The target was three-prime repair exonuclease 1, isoform X1, from ants (Formicidae).

Target sequence: MEIKTFIFFDLETTGLIKEKIMPRITEIALVAVSRESIFNCNKNSIPRLLSKLVLPVNPQTMIPPIVEDMTKLYNDDMQLVQPFEIEVYELIISFLQRFSPPICFVAHNGNKFDYPIFLAELACINKDQKYRTC

Starting minibinder sequence: MTEKELEKFPDYRYFKSQFKGNLKLYYFMLFFILLLRALYLKEQRRKGKISDEEFEEKLAEVLANAPEDFKEFYEENIKNR

The two are predicted to dock like this:
């Protein structure tokens, strides 16, 4: 079945993956673009987006000062928002359900950075939950 | 790709305002979209749905003002596949 929706995916974090130590997420950006709009516009531009979600996340750890300066995501501000737990996950799922399947996730260097970090946060949720029905 | 080059694209200002200048995400989206358009044209030619002449014309439109590193990527990895 042909992909109907592309979801461009980008994370801001407390740092890079170093020595297999995963950084924590500080912001999640999801950008939805229809397949149809991509192929009905052959100009060298990004077509009109379906929607976007930019979700700040409490990393539950200190953001190093150099990372704060680079991202403009500051420790005092991040303490005011939810950490990456079930409620954040549910927001993301609800956002994705607005668009026509099949959905394809696209991230720059995702296999080496974005996806491992996102999956690590998901795994932390599962370990902190007593039981999840599927 | 420099910000001056990105400013040529109509969607850049909209994207910049929405993502606080996340040039990495914008450039990646542009690169990926251009790749999808090029691959689509190759498939249409392979299926006989467009002529070789129409393919070259439409591909030239895709590559017009495309970032130089995209053009290099296309020549090295896509054109002869």

Everything said here about structure and binding came from computational prediction rather than measurement.

We began with two edits in the binder's second helix, aspartate 11 to leucine and tyrosine 14 to tryptophan. The predicted call was greatly enhanced binding. Asp11 had hydrogen-bonded to the backbone of target Ile46, while Tyr14 only grazed the target. Now Leu11 packed against target Ile46 and Pro47, and Trp14 covered both, along with Val31 and Val33. The pose shifted, bringing binder Phe15 and Phe19 onto target Phe8 at the cost of some contacts with Lys52 and Asp10. Better burial of this hydrophobic patch probably helped, though neither edit could be credited alone. This mutant became the template.

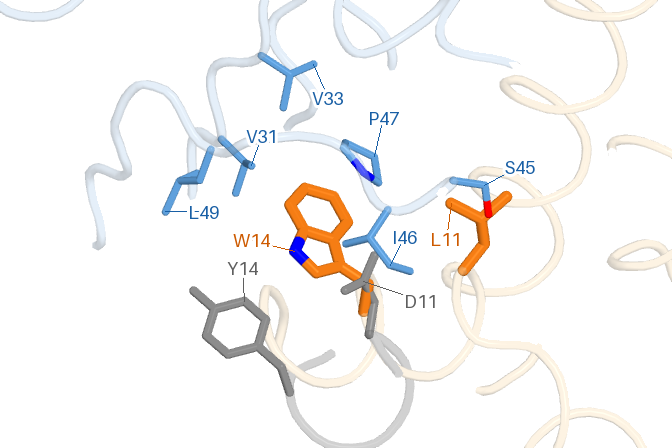
Aspartate 11 to leucine and tyrosine 14 to tryptophan near target Val31, Val33, Ile46 and Pro47, with the old binder laid onto the new pose, old side chains gray, new ones orange and target residues blue. Throughout, dashed lines are the polar contacts of just the one model drawn; some don't hold up in repeat predictions, and the text doesn't count them.

Our model suggested that phenylalanine 19 to tryptophan, with lysine 58 to phenylalanine, severely hindered recognition of the target. No reliable pose emerged. Binder Phe19, in a loop, had rested on target Phe8, Phe9, Asp10, Ala29 and Val31, whereas Lys58, in the fourth helix, hardly reached the target. The larger ring may not have fitted that strand surface.

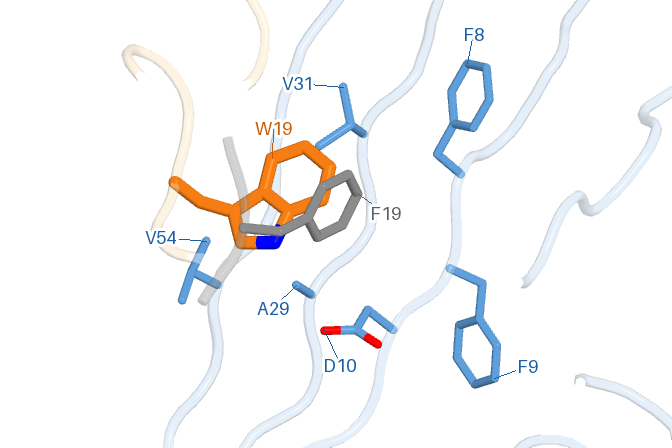
Phenylalanine 19 to tryptophan, with target Phe8, Phe9, Asp10, Ala29 and Val31.

Changing glycine 21 to lysine and lysine 58 to methionine badly compromised predicted affinity, leaving the binder's position uncertain. Gly21 had made no lasting target contact, and Lys58 very little, so contacts offered no explanation. Perhaps the binder's loop needed a backbone shape that glycine adopts easily.

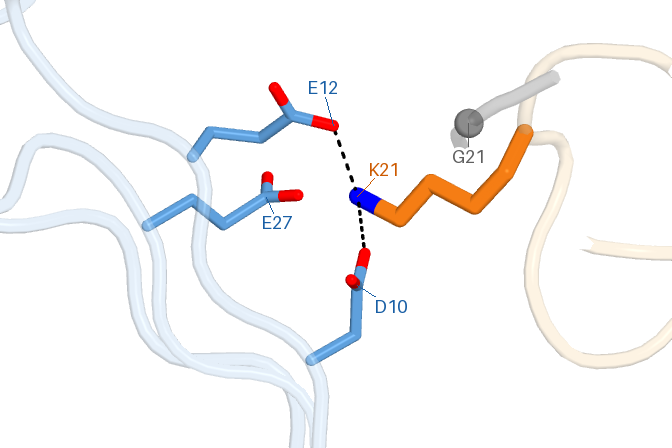
Glycine 21 to lysine, with target Asp10, Glu12 and Glu27.

Put simply, glutamine 18 to glutamate made the modelled binder stick far less tightly. Gln18, in the second helix, had hydrogen-bonded to target Lys52, and glutamate made both a backbone hydrogen bond and a salt bridge there. However, binder Trp14 lost its packing on target Val31, and binder Lys20 its packing on Glu27. The salt bridge may not have repaid those losses, or the cost of stripping water from a charge.

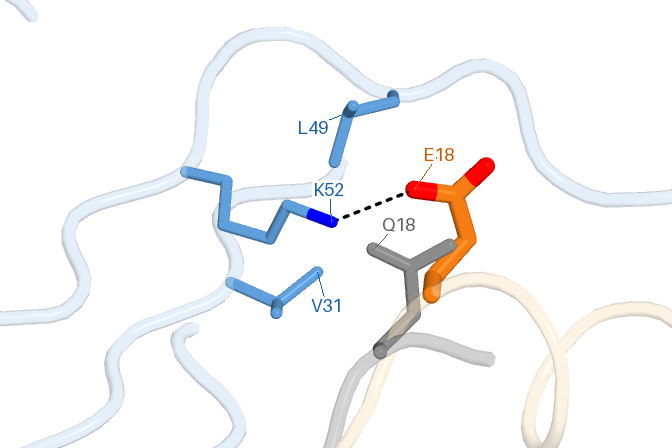
Glutamine 18 to glutamate, with target Val31, Leu49 and Lys52.

Next we looked at glycine 21 to arginine with tyrosine 40 to phenylalanine. The prediction was sharply reduced binding, with no dependable pose. Tyr40, in the binder's third helix, had packed on target Phe39, which phenylalanine could in principle also do. Suspicion therefore fell again on losing the loop glycine, though neither edit was isolated.

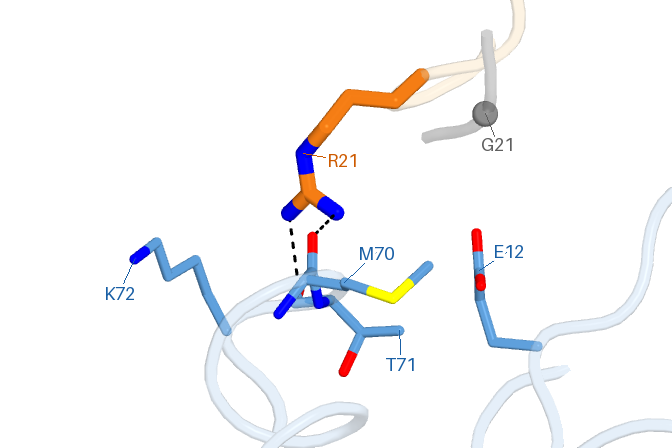
Glycine 21 to arginine, with target Glu12, Met70, Thr71 and Lys72.

According to the model, lysine 24 to arginine and isoleucine 33 to tyrosine, both in the third helix, greatly hindered recognition. Binder residue 24 only brushed target His108 either way. Ile33 had packed on target Phe8 and Ile38, but tyrosine left Phe8 and lay against Ile38 and Pro47. The pose moved, and binder Arg37 lost its hydrogen bonds to the backbone of target Ser37 and Ser45. The bulky ring plausibly pushed the helix out of place.

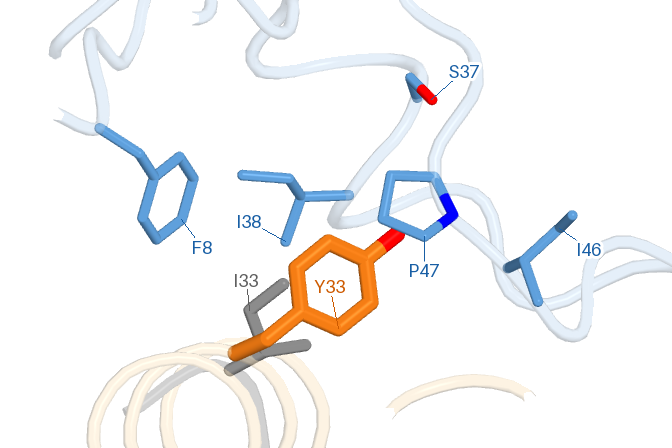
Isoleucine 33 to tyrosine, with target Phe8, Ile38 and Pro47.

The glutamate 61 to aspartate edit boosted predicted affinity. This residue of the binder's fourth helix packed against target Lys43 before and after, keeping its negative charge on a shorter side chain. The contacts did not explain the gain, but the mutant became the template.

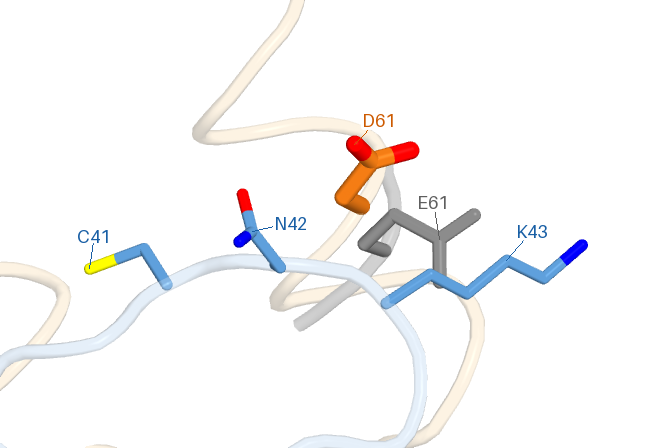
Glutamate 61 to aspartate, with target Cys41, Asn42 and Lys43.

In plain terms, phenylalanine 15 to methionine with leucine 36 to methionine made the binder hold less tightly in the model. Binder residue 15 stayed on target Phe8. Leu36, in the third helix, had touched target Phe6, Ile38 and Phe39, while methionine kept only Phe39. Branched leucine seemed to fill that hydrophobic corner better, although losing the ring at 15 could also have mattered.

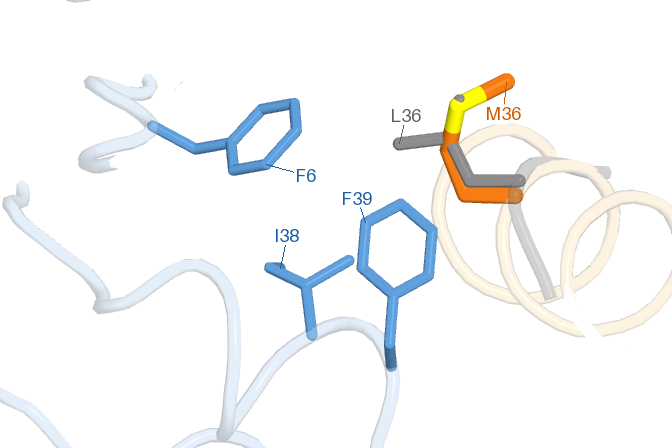
Leucine 36 to methionine, with target Phe6, Ile38 and Phe39.

We then examined proline 10 to glycine with lysine 24 to valine. The predicted result was much weaker binding and no trustworthy pose. Binder Pro10 had packed on target Asn44, and Lys24 had scarcely met His108. Glycine removed the proline's packing surface and may have loosened the start of the second helix.

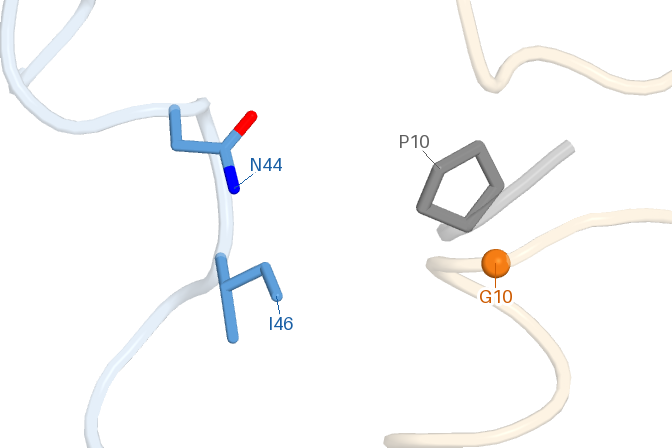
Proline 10 to glycine, with target Asn44 and Ile46.

The model indicated that tryptophan 14 to isoleucine with arginine 37 to glutamate severely impaired recognition. It could not place the binder with confidence. Trp14 had covered target Val31, Ile46 and Pro47. Arg37, in the third helix, had hydrogen-bonded to the backbone of target Ser37, Ile38, Asn40 and Ser45. Arginine can donate to several backbone carbonyls at once, which glutamate cannot, and isoleucine offers less surface than tryptophan. Either loss might have sufficed.

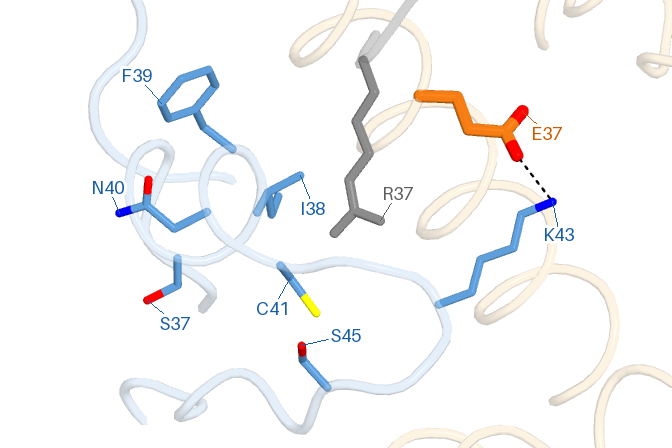
Arginine 37 to glutamate, with target Ser37, Ile38, Asn40 and Ser45.

The pairing of tryptophan 14 to leucine and arginine 37 to glutamine also deeply compromised predicted affinity, and the pose was again unresolved. Glutamine can donate hydrogen bonds, but it is shorter than arginine and uncharged, while leucine is much smaller than tryptophan. Avoiding a negative charge at binder position 37 was apparently not enough.

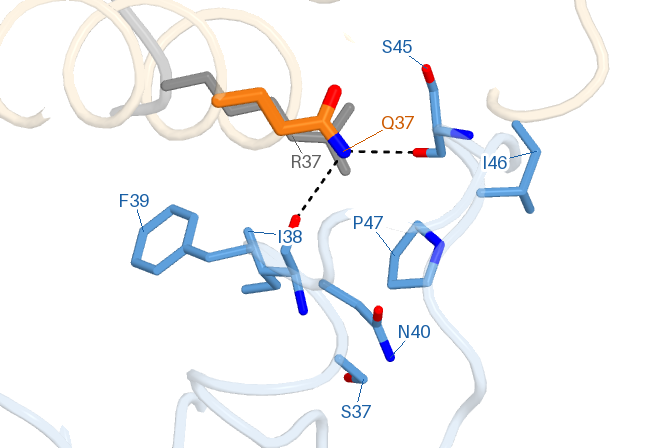
Arginine 37 to glutamine, with target Ser37, Ile38, Asn40 and Ser45.

Simply put, proline 10 to valine with phenylalanine 19 to leucine was predicted to make the binder stick far less tightly. No convincing pose remained. Both replacements were hydrophobic, but valine lacked the backbone restraint of proline beside target Asn44, and leucine lacked the flat ring that had spanned target Phe8, Asp10, Ala29 and Val31. Shape probably mattered as well as hydrophobicity.

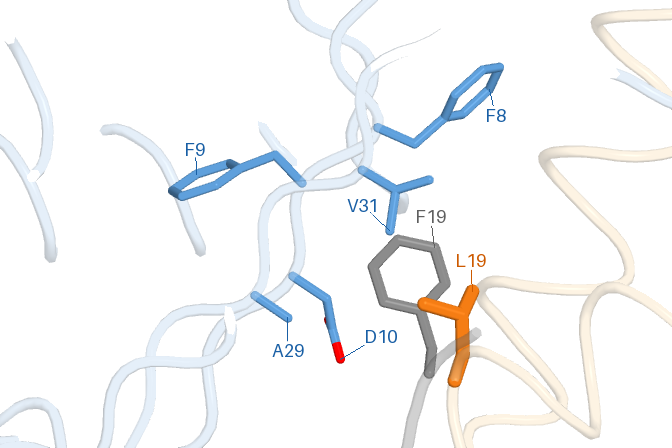
Phenylalanine 19 to leucine, with the mutant laid onto the template's pose beside target Phe8, Asp10, Ala29 and Val31.

We turned to tyrosine 40 to isoleucine with aspartate 61 to glutamine. The computed call was reduced binding. Binder Ile40 kept target Phe39 and added Arg35, but Gln61 no longer held Lys43. Binder Leu41 and Gln44 gained packing on target Phe39, while Leu36 lost it. That rearrangement, or the release of Lys43, could have accounted for the decline.

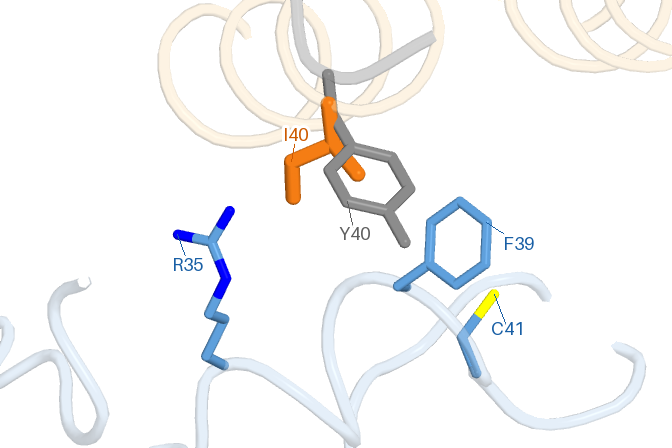
Tyrosine 40 to isoleucine, with target Arg35, Phe39 and Cys41.

Our model suggested that methionine 29 to leucine with aspartate 61 to tyrosine left recognition about the same. Binder Leu29, in the third helix, packed on target Phe8 as methionine had, and Tyr61 kept Lys43 while adding Asn42. A negative charge at 61 thus seemed dispensable, at least in this pairing. The template stayed unchanged.

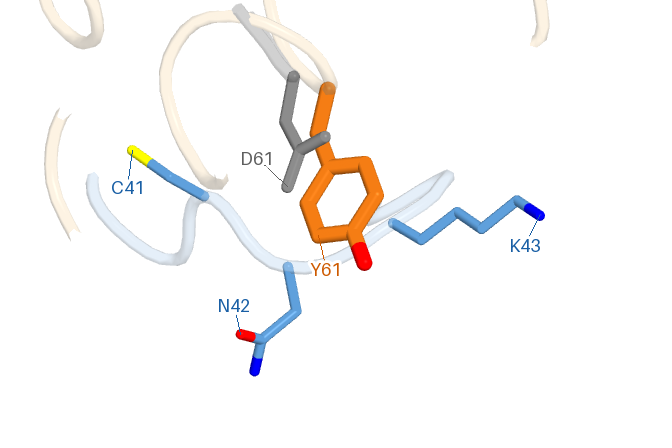
Aspartate 61 to tyrosine, with target Cys41, Asn42 and Lys43.

Two neighboring edits in the third helix, phenylalanine 32 to tyrosine and isoleucine 33 to valine, boosted predicted affinity. Binder Tyr32 kept target Val106 but gave up Phe6 and Phe8, and Val33 kept Phe8 but gave up Ile38 and Pro47. Shrinking contacts did not explain the gain. Less bulk at 33 may have let the helix settle, consistent with the earlier tyrosine result there, but the edits were never separated. Both were carried into the new template.

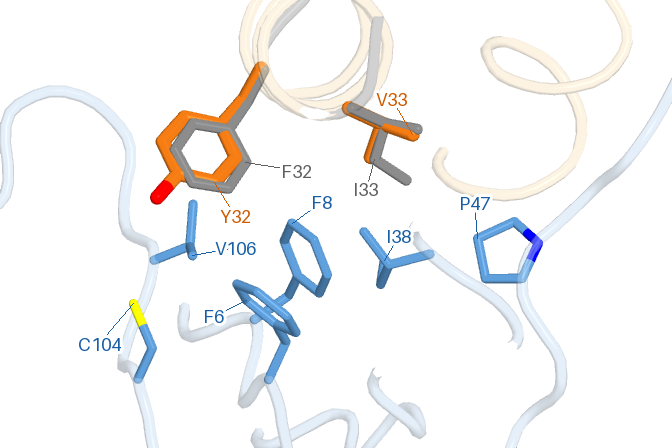
Phenylalanine 32 to tyrosine and isoleucine 33 to valine, with target Phe6, Phe8, Ile38, Pro47 and Val106.

In short, phenylalanine 19 to valine with leucine 25 to glutamate made the modelled binder grip far less tightly. Val19 only skimmed target Ala29 and Val31, abandoning Phe8, Phe9 and Asp10. Binder Leu25, in the third helix, had packed on target Asp10, and glutamate, though it touched His108, put one negative charge beside another. Lost packing and repulsion probably both contributed.

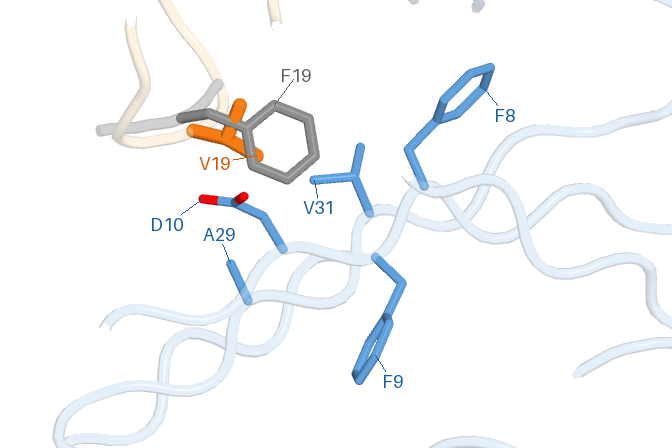
Phenylalanine 19 to valine, with target Phe8, Phe9, Asp10, Ala29 and Val31.

We also looked at leucine 36 to aspartate on its own. The predicted call was greatly reduced binding. Binder Asp36 kept target Ile38 but lost Phe6 and Phe39. The pose shifted, and the binder's neighboring Arg37 lost its hydrogen bonds to the backbone of target Ser37 and Asn40. A short, charged side chain was presumably a poor match for this hydrophobic corner.

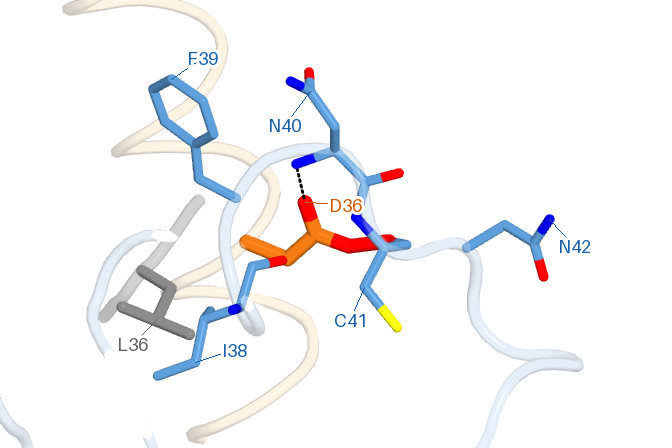
Leucine 36 to aspartate, with the old binder laid onto the new pose beside target Ile38, Phe39 and Asn40.

The best design overall carried aspartate 11 to leucine, tyrosine 14 to tryptophan, phenylalanine 32 to tyrosine, isoleucine 33 to valine and glutamate 61 to aspartate. It was predicted to bind far better than the starting binder, with a confidently modelled interface.

Its sequence was: MTEKELEKFPLYRWFKSQFKGNLKLYYFMLFYVLLLRALYLKEQRRKGKISDEEFEEKLADVLANAPEDFKEFYEENIKNR

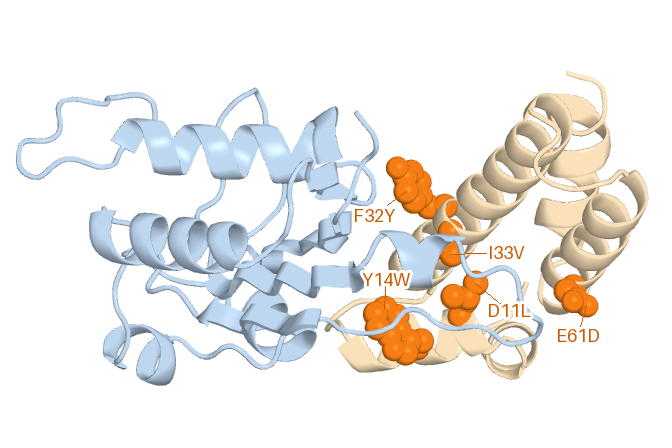
The whole final complex, with the target pale blue, the binder pale orange and side chains differing from the start as orange spheres.

For this target, the predictions favored broad hydrophobic coverage anchored by hydrogen bonds to its backbone. They favored binder Leu11 and the large Trp14 over the patch around target Val31, Val33, Ile46 and Pro47, and a phenylalanine at binder position 19 across the strands bearing target Phe8 and Ala29. Along the binder's third helix, they favored tyrosine at 32 on target Val106, a compact valine at 33 on Phe8, leucine at 36 among Phe6, Ile38 and Phe39, and arginine at 37 reaching the backbone from Ser37 to Ser45. At the edges, they preferred neutral binder Gln18 by target Lys52, and aspartate over glutamate at binder position 61 by target Lys43.

The clearest things to avoid, each tested alone, were glutamate at binder position 18 and aspartate at 36. Paired edits also argued, less conclusively, against bulk at 33, a negative charge at 25 beside target Asp10, and replacing the binder's Pro10, Trp14, Phe19, Gly21 or Arg37.